Mutating a minibinder against a Leptospira acetyltransferase domain

The site posed a problem of mixed chemistry. On this acetyltransferase (GNAT) domain protein from Leptospira, aromatic and aliphatic side chains lay among acidic and other polar groups, so a binder had to cover greasy surface without stranding charges away from water. All structures and binding effects described here came from computation, not measurement.

Target sequence: MHLSVRRATEDDCKLVFDWANEPEVRKASFNTEKIEWSDHSNWYFQKLKNPNSLILILEVDGFPAGQIRFDRDIEQNYFLISFLLDAKFRGMSLGTTLISKGVEYLSSAQKGSIVCVGFVKKENVASQRAFQKNEFLLESESNDNLKFVKTIE

Starting minibinder, 92 residues: MTEEEIPALEKIAKIAQKMSEEELEEFLEDLPGVFPYLREALRKYFERKGPKSHEEKIKAFIEFLAIFAAAGYLTKVDLEAILRIAKRVLSR

A model of the two together, with the target as the first chain:
């Protein structure tokens, strides 16, 4: 089994759209209103061009299996992680791999140390475990979310 | 502890409610300078909702942000940036 990450391209727009609108993903967000294709496309094109945003695609034997996105907060100087797996690839511990490979990619492209942050809902045990296995530290919690932080040199 | 983790969206709503019509217009014109994809999306949303008062326009705008945030198109980082824009407009 060959696992790799690559940069998202314009050709991934439909794939990313379908992942974002998957019923299971929408239920986890507590809002089921669908986003129009044109709004997604405008967002996606802007994100691909934005130097403070990075979208990576996880491939399993060449098949797209999930994505990880890094959005830099320039003011507070950290990268926010968002990630998801295709439904067919869940339950295979690939969330841990996706975070590991994504952070490695980002770190190699950045000068100096970086700080990565993930917010995970308390009921999402799989994502919590994926961050913990990547040695992110639980920094704080709110009513609904856990904040995981890692500094990478 | 009822401390200070007020969600950024709630903070944006409170500031927008203090804005004049002119301040809200300035705020909505500044957003696409940072988030270009929001210009057309917001225009279509307002057209569909048809807010008829300043107060209704504020409510519709906050609902719009909530929808996009829930779908993952406005992250916590993005909402904090929007909050900073709102504060700047209100303070001049």
């Amino acid at each position: 089994m060959h696992l790799s990450v690559r940069r998202a391209t314009e050709d991934d727009c439909k794939l990313v759209f379908d992942w974002a609108n998957e019923p299971e993903v929408r239920k986890a967000s507590f809002n089921t209103e669908k986003i129009e294709w044109s709004d997604h496309s405008n967002w996606y094109f802007q994100k691909l061009k934005n130097p403070n945003s990075l979208i990576l695609i996880l491939e399993v034997d060449g098949f797209p299996a999930g994505q990880i996105r890094f959005d830099r907060d320039i003011e507070q100087n950290y990268f926010l992680i968002s990630f998801l797996l295709d439904a067919k690839f869940r339950g295979m511990s690939l969330g841990t791999t996706l975070i590991s490979k994504g952070v490695e990619y980002l770190s190699s492209a950045q000068k100096g140390s970086i700080v990565c942050v993930g917010f995970v809902k308390k009921e999402n045990v799989a994502s919590q475990r994926a961050f913990q296995k990547n040695e992110f530290l639980l920094e704080s919690e709110s009513n609904d979310n856990l904040k995981f932080v890692k500094t990478i040199e | 502890m009822t401390e200070e983790e007020i969600p950024a969206l709630e903070k944006i709503a409170k500031i927008a409610q203090k804005m004049s019509e002119e301040e809200l217009e300035e705020f909505l014109e500044d957003l696409p300078g940072v988030f270009p994809y929001l210009r057309e999306a917001l225009r279509k949303y307002f057209e569909r909702k048809g807010p008829k008062s300043h107060e209704e326009k504020i409510k519709a705008f906050i609902e719009f942000l909530a929808i996009f945030a829930a779908a993952g198109y406005l992250t916590k980082v993005d909402l904090e940036a929007i909050l900073r824009i709102a504060k700047r407009v209100l303070s001049r």

Each step mutated the template, meaning the best design up to that point. Residues belong to the binder unless marked as the target's.

Step 1. If the binder took on D78W, its engagement with the target was predicted to be greatly impaired. D78, in helix 5, had only grazed target K47, and the variant could not be placed reliably. Trading a carboxylate near that lysine for a bulky indole may have removed an attraction and crowded the site.

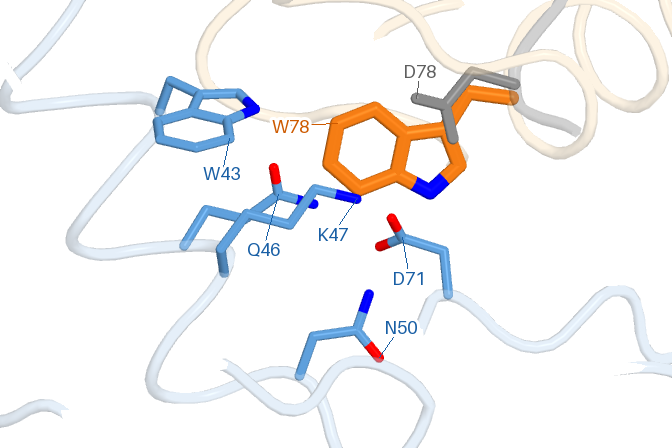
D78W laid onto the template's pose near target W43, Q46 and K47, with the old side chain gray, the new one orange and target residues blue. Each close-up shows one of several predicted models, with close polar atoms joined by dashes; only those that persist from model to model count as bonds in the text.

Step 2. In the event of F68N, predicted affinity fell steeply. F68, in helix 4, had rested against target I35 and D39, whereas the asparagine variant had no dependable binding mode. A small polar amide probably could not replace the ring's packing surface.

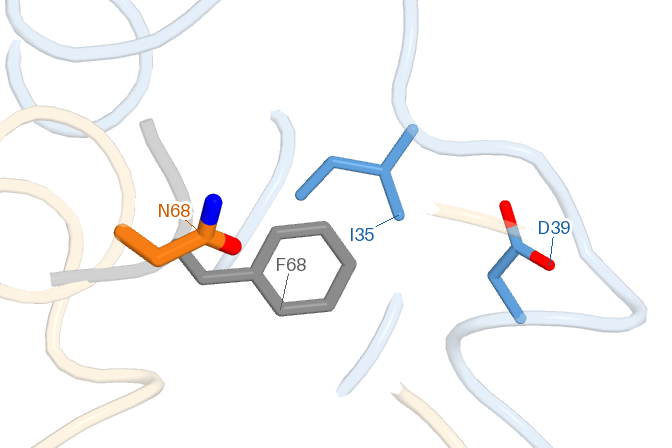
F68N beside target I35 and D39.

Step 3. G72S was likely a setback. This loop position kept its backbone hydrogen bond to target R69, so the contacts did not explain the decline. The turn may need backbone angles that glycine adopts more easily.

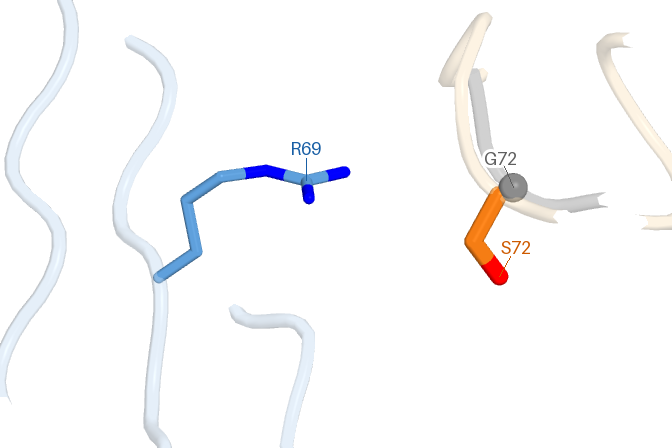
G72S beside target R69.

Step 4. With V77Y/R84H, both in helix 5, modelled binding weakened. V77 had nestled against target D73, Y78 and L80, and tyrosine lost target Y78. H84 gave up the arginine's contact with target E75, while F68 slipped off target I35. Either mutation could have been responsible.

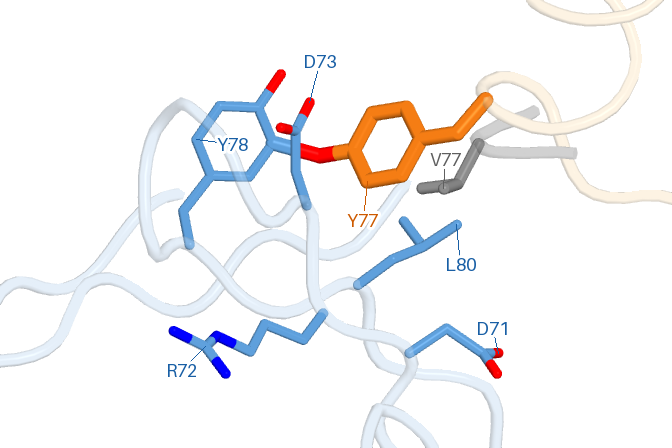
V77Y near target D73, Y78 and L80.

Step 5. In silico, T75M lowered affinity sharply. Both side chains touched target L80 from the loop before helix 5, leaving no clear explanation in the contacts. A short, branched threonine may fit this loop better than a long, flexible chain.

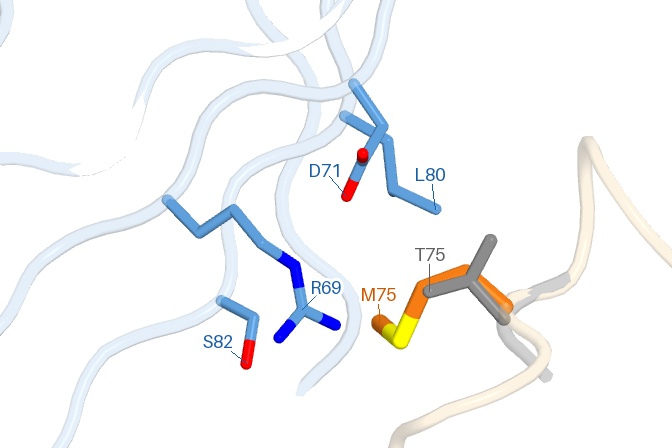
T75M near target R69, D71, L80 and S82.

Step 6. The binder received A66L/T75E, and the predicted outcome was a large decline. A66, in helix 4, had made no lasting target contact, T75 had met target L80, and the variant found no convincing placement. Glutamate near target D71 may have been repelled, although the added bulk of L66 could also have mattered.

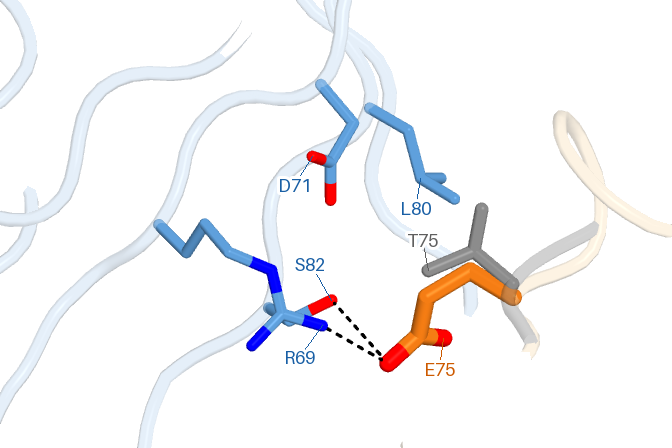
T75E near target R69, D71, L80 and S82.

Step 7. If the binder carried A41Y/R84M, engagement was expected to suffer badly. A41, in helix 3, had sat against target D39, and R84 against target E75. The new complex was too uncertain to read, but crowding by tyrosine and loss of a positive charge near acidic residues were both plausible causes.

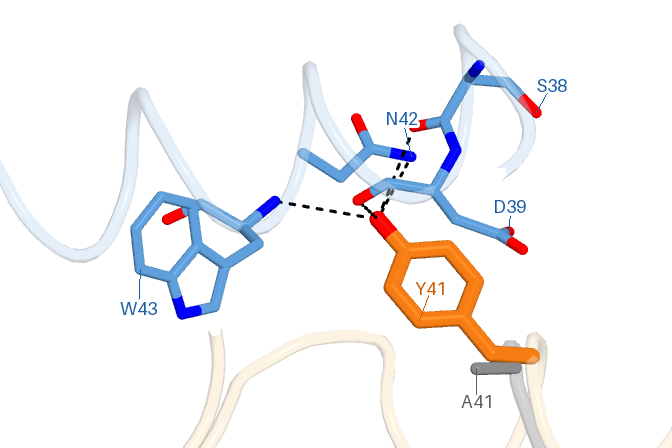
A41Y near target S38, D39, N42 and W43.

Step 8. Given F35S/A71D, computed affinity dropped heavily, and no trustworthy pose emerged. Loop residue F35 had brushed target Q46, while A71, in helix 4, had leaned on target I35. Aspartate may have been unwelcome beside that isoleucine and target E33, or removing the phenyl ring may have loosened the binder's own structure.

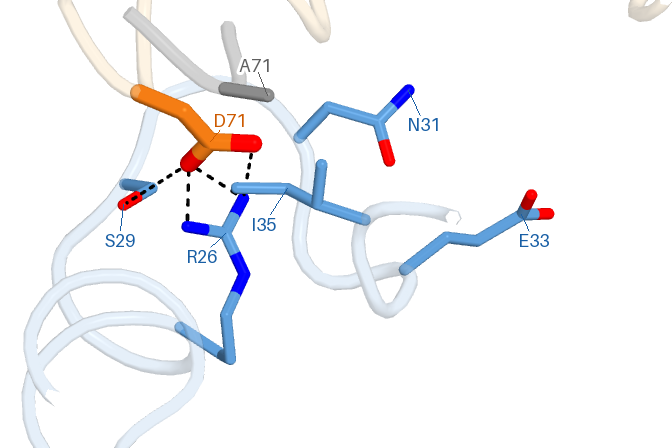
A71D near target R26, E33 and I35.

Step 9. A71S/K76L was likely a large improvement, and the pair entered the template. S71 still met target I35, and L76, in helix 5, took over the lysine's contact with target F119. E3 gained hydrogen bonds to target S142 and the backbone of target N143, while T75 left target L80. Leucine plausibly made a better nonpolar partner for the phenyl ring, but neither mutation was tested alone.

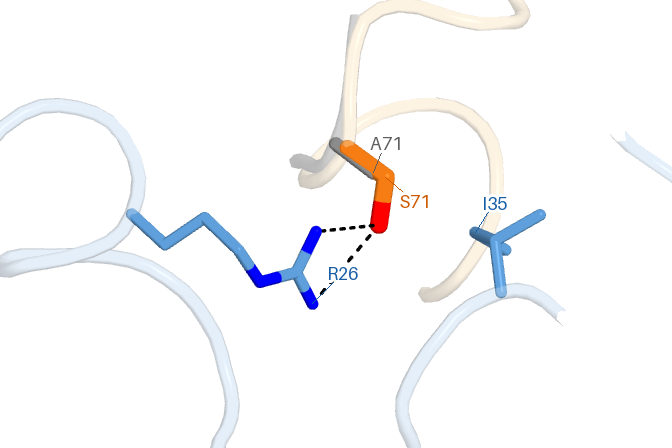
A71S near target R26 and I35.

Step 10. With A70Y, predicted binding held roughly steady, and the template stayed as it was. A70, in helix 4, had skimmed target S29, and tyrosine found no steady partner. Backbone-mediated hydrogen bonds from E3 to target N145 and from Y73 to target W43 disappeared at little apparent cost.

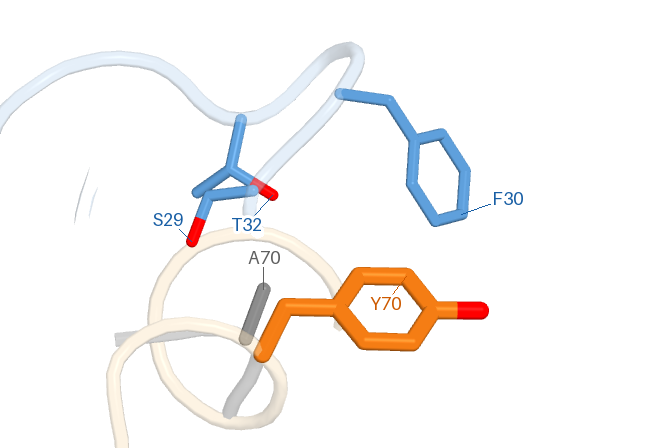
A70Y near target S29, F30 and T32.

Step 11. In silico, E3D/A66G left affinity about the same, and the pair was not kept. In helix 1, D3 preserved the glutamate's hydrogen bonds to target S142 and the backbone of target N143, D144 and N145. It packed more widely but remained near the like charge of target D144. G66, like alanine, had no steady target contact.

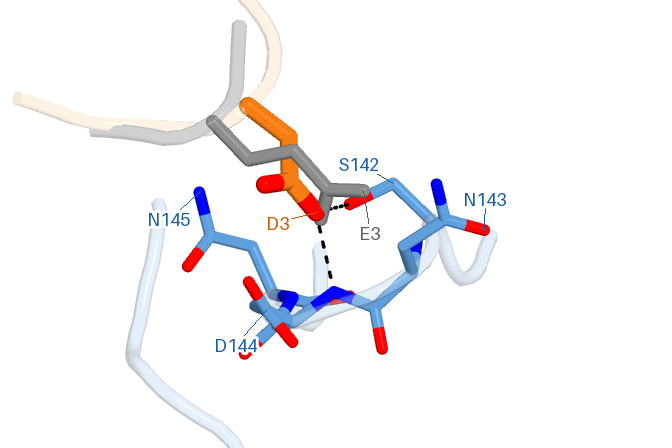
E3D beside target S142, N143, D144 and N145.

Step 12. E4W/P36Q was introduced, and the computed outcome was essentially no change, so the template stood. In helix 1, W4 kept the packing against target F119 and N145 and added target S142, but lost the hydrogen bond to target N145. In helix 3, Q36 gave up the proline's contact with target Q46, which Y37 also lost. Gains and losses may have cancelled.

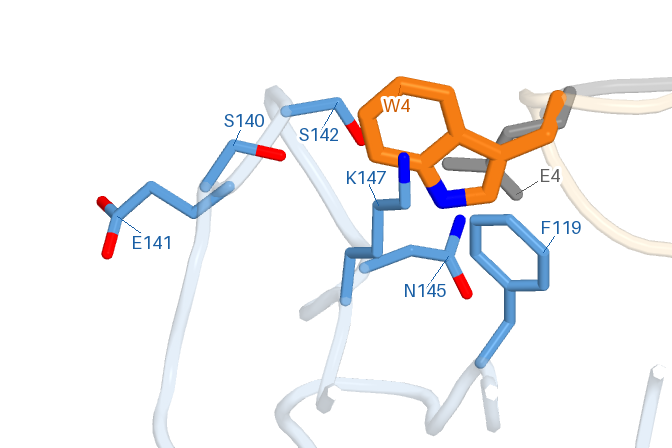
E4W near target F119, S142 and N145.

Step 13. If the binder took on K44A, engagement was predicted to be impaired. From helix 3, K44 had formed salt bridges with target E36 and D39 and a hydrogen bond to target S38. Alanine made none of these, suggesting that this acidic patch rewarded a long, positive side chain.

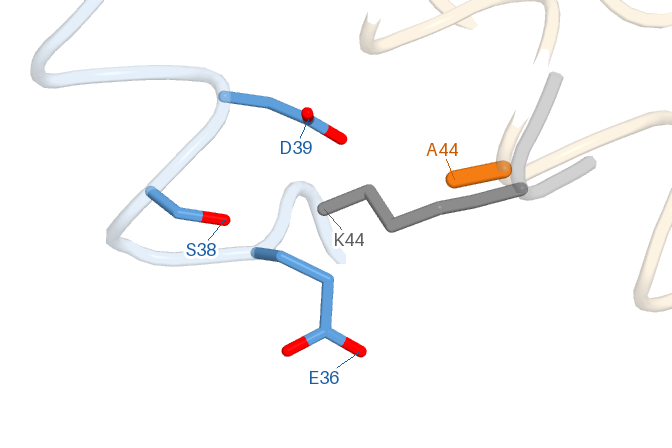
K44A beside target E36, S38 and D39.

Step 14. In the case of V77L, modelled affinity decreased. Leucine retained target D73, Y78 and L80 and also reached target D71. However, E80 came near the like charge of target D73, and E3 lost contacts with target S142 and N143. As perhaps with tyrosine earlier, a larger residue here may have nudged the binder out of position.

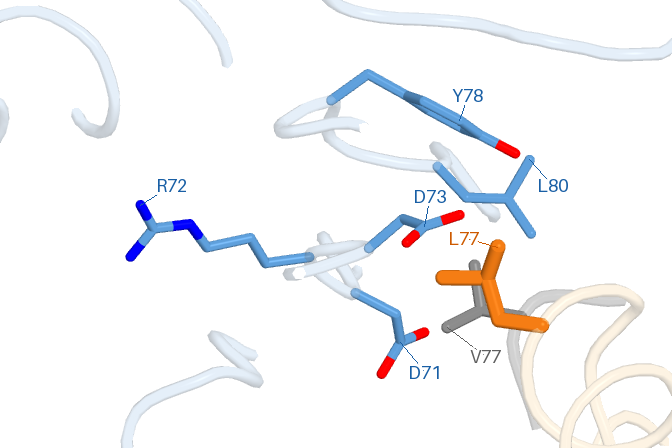
V77L near target D71, D73, Y78 and L80.

Step 15. Y37N was likely a severe setback. Y37, in helix 3, had spread across target N42, W43 and Q46. Asparagine still touched the latter two and made a backbone hydrogen bond with the first, but probably covered them less well than the ring. E3 again lost contacts with target S142 and N143.

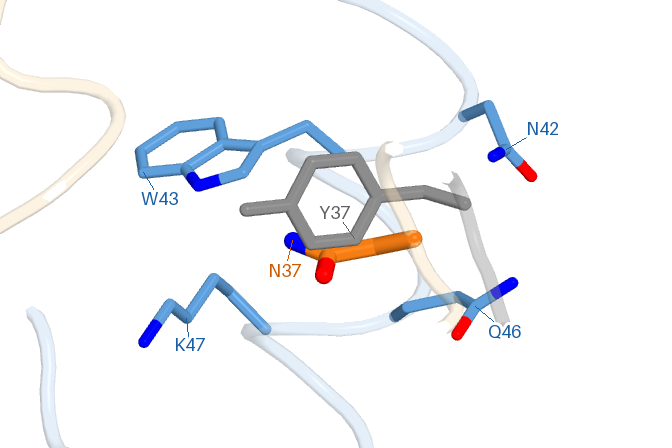
Y37N near target N42, W43 and Q46.

Step 16. With P7K, predicted binding improved, and the mutation joined the template. Neither residue held a steady target contact, and E3 lost its hydrogen bond to the backbone of target N145, so the contacts did not account for the gain. Replacing proline may have steadied helix 1, or the added positive charge may have suited the acidic site.

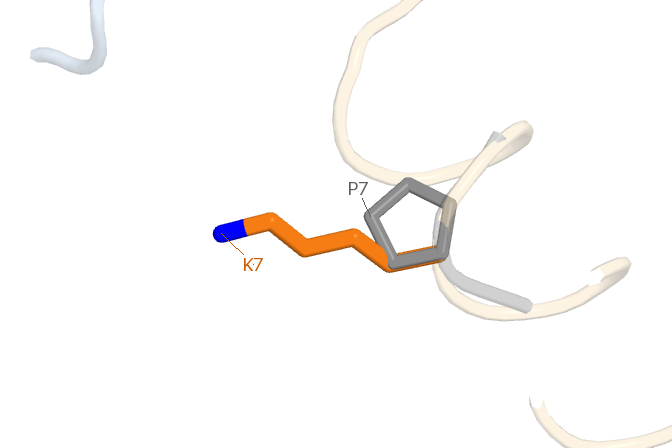
P7K, with no target residue close enough to be drawn.

Step 17. In silico, F68W raised affinity, and it was carried forward. Tryptophan kept the contacts with target I35 and D39 and extended to target W43, while Y73 gained target A20. Taken with F68N, this suggested that the position favored a broad aromatic surface.

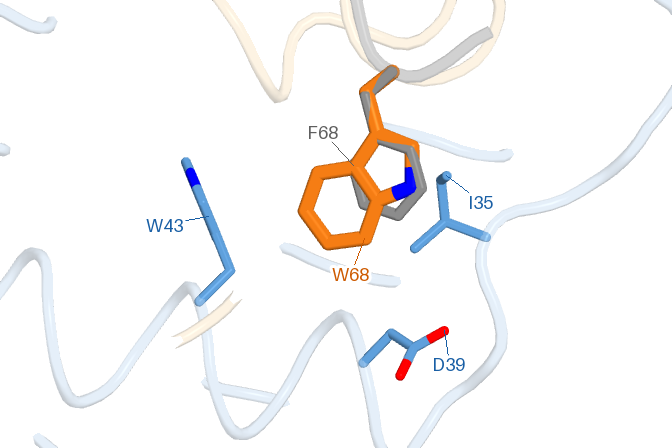
F68W beside target I35, D39 and W43.

The best design overall carried P7K/F68W/A71S/K76L. It was predicted to bind far better than the start, with a confidently modelled interface.

Final sequence: MTEEEIKALEKIAKIAQKMSEEELEEFLEDLPGVFPYLREALRKYFERKGPKSHEEKIKAFIEFLAIWAASGYLTLVDLEAILRIAKRVLSR

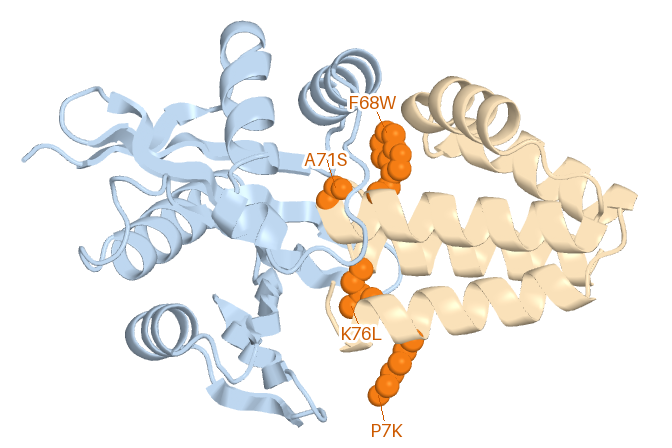
The final complex, with the target pale blue, the binder pale orange and side chains that differ from the start as orange spheres.

The predictions favored an aromatic core around target I35 and W43, with tyrosine at binder position 37 and tryptophan at 68. Y73 shared that surface and hydrogen-bonded to target H40, although it was never varied. Around the core they favored complementary charges: K44 against target E36 and D39 and, in the final model, R48, D78 and R84 against target E33, K47 and D73 respectively. Compact residues suited the approach to the target's strands, namely G72, T75 and V77. S71 and L76 were favored as a pair, and lysine was preferred to proline at 7. Either acid appeared acceptable at 3, while added bulk at 4 or 70 brought no evident gain.

The predictions argued against replacing the rings at 37 or 68 with a small polar residue, removing the charge at 44, putting tryptophan at 78, or enlarging 72, 75 or 77. Bulk at 41, acids at 71 or 75, and loss of R84 also looked unfavorable, though each was seen only alongside another mutation.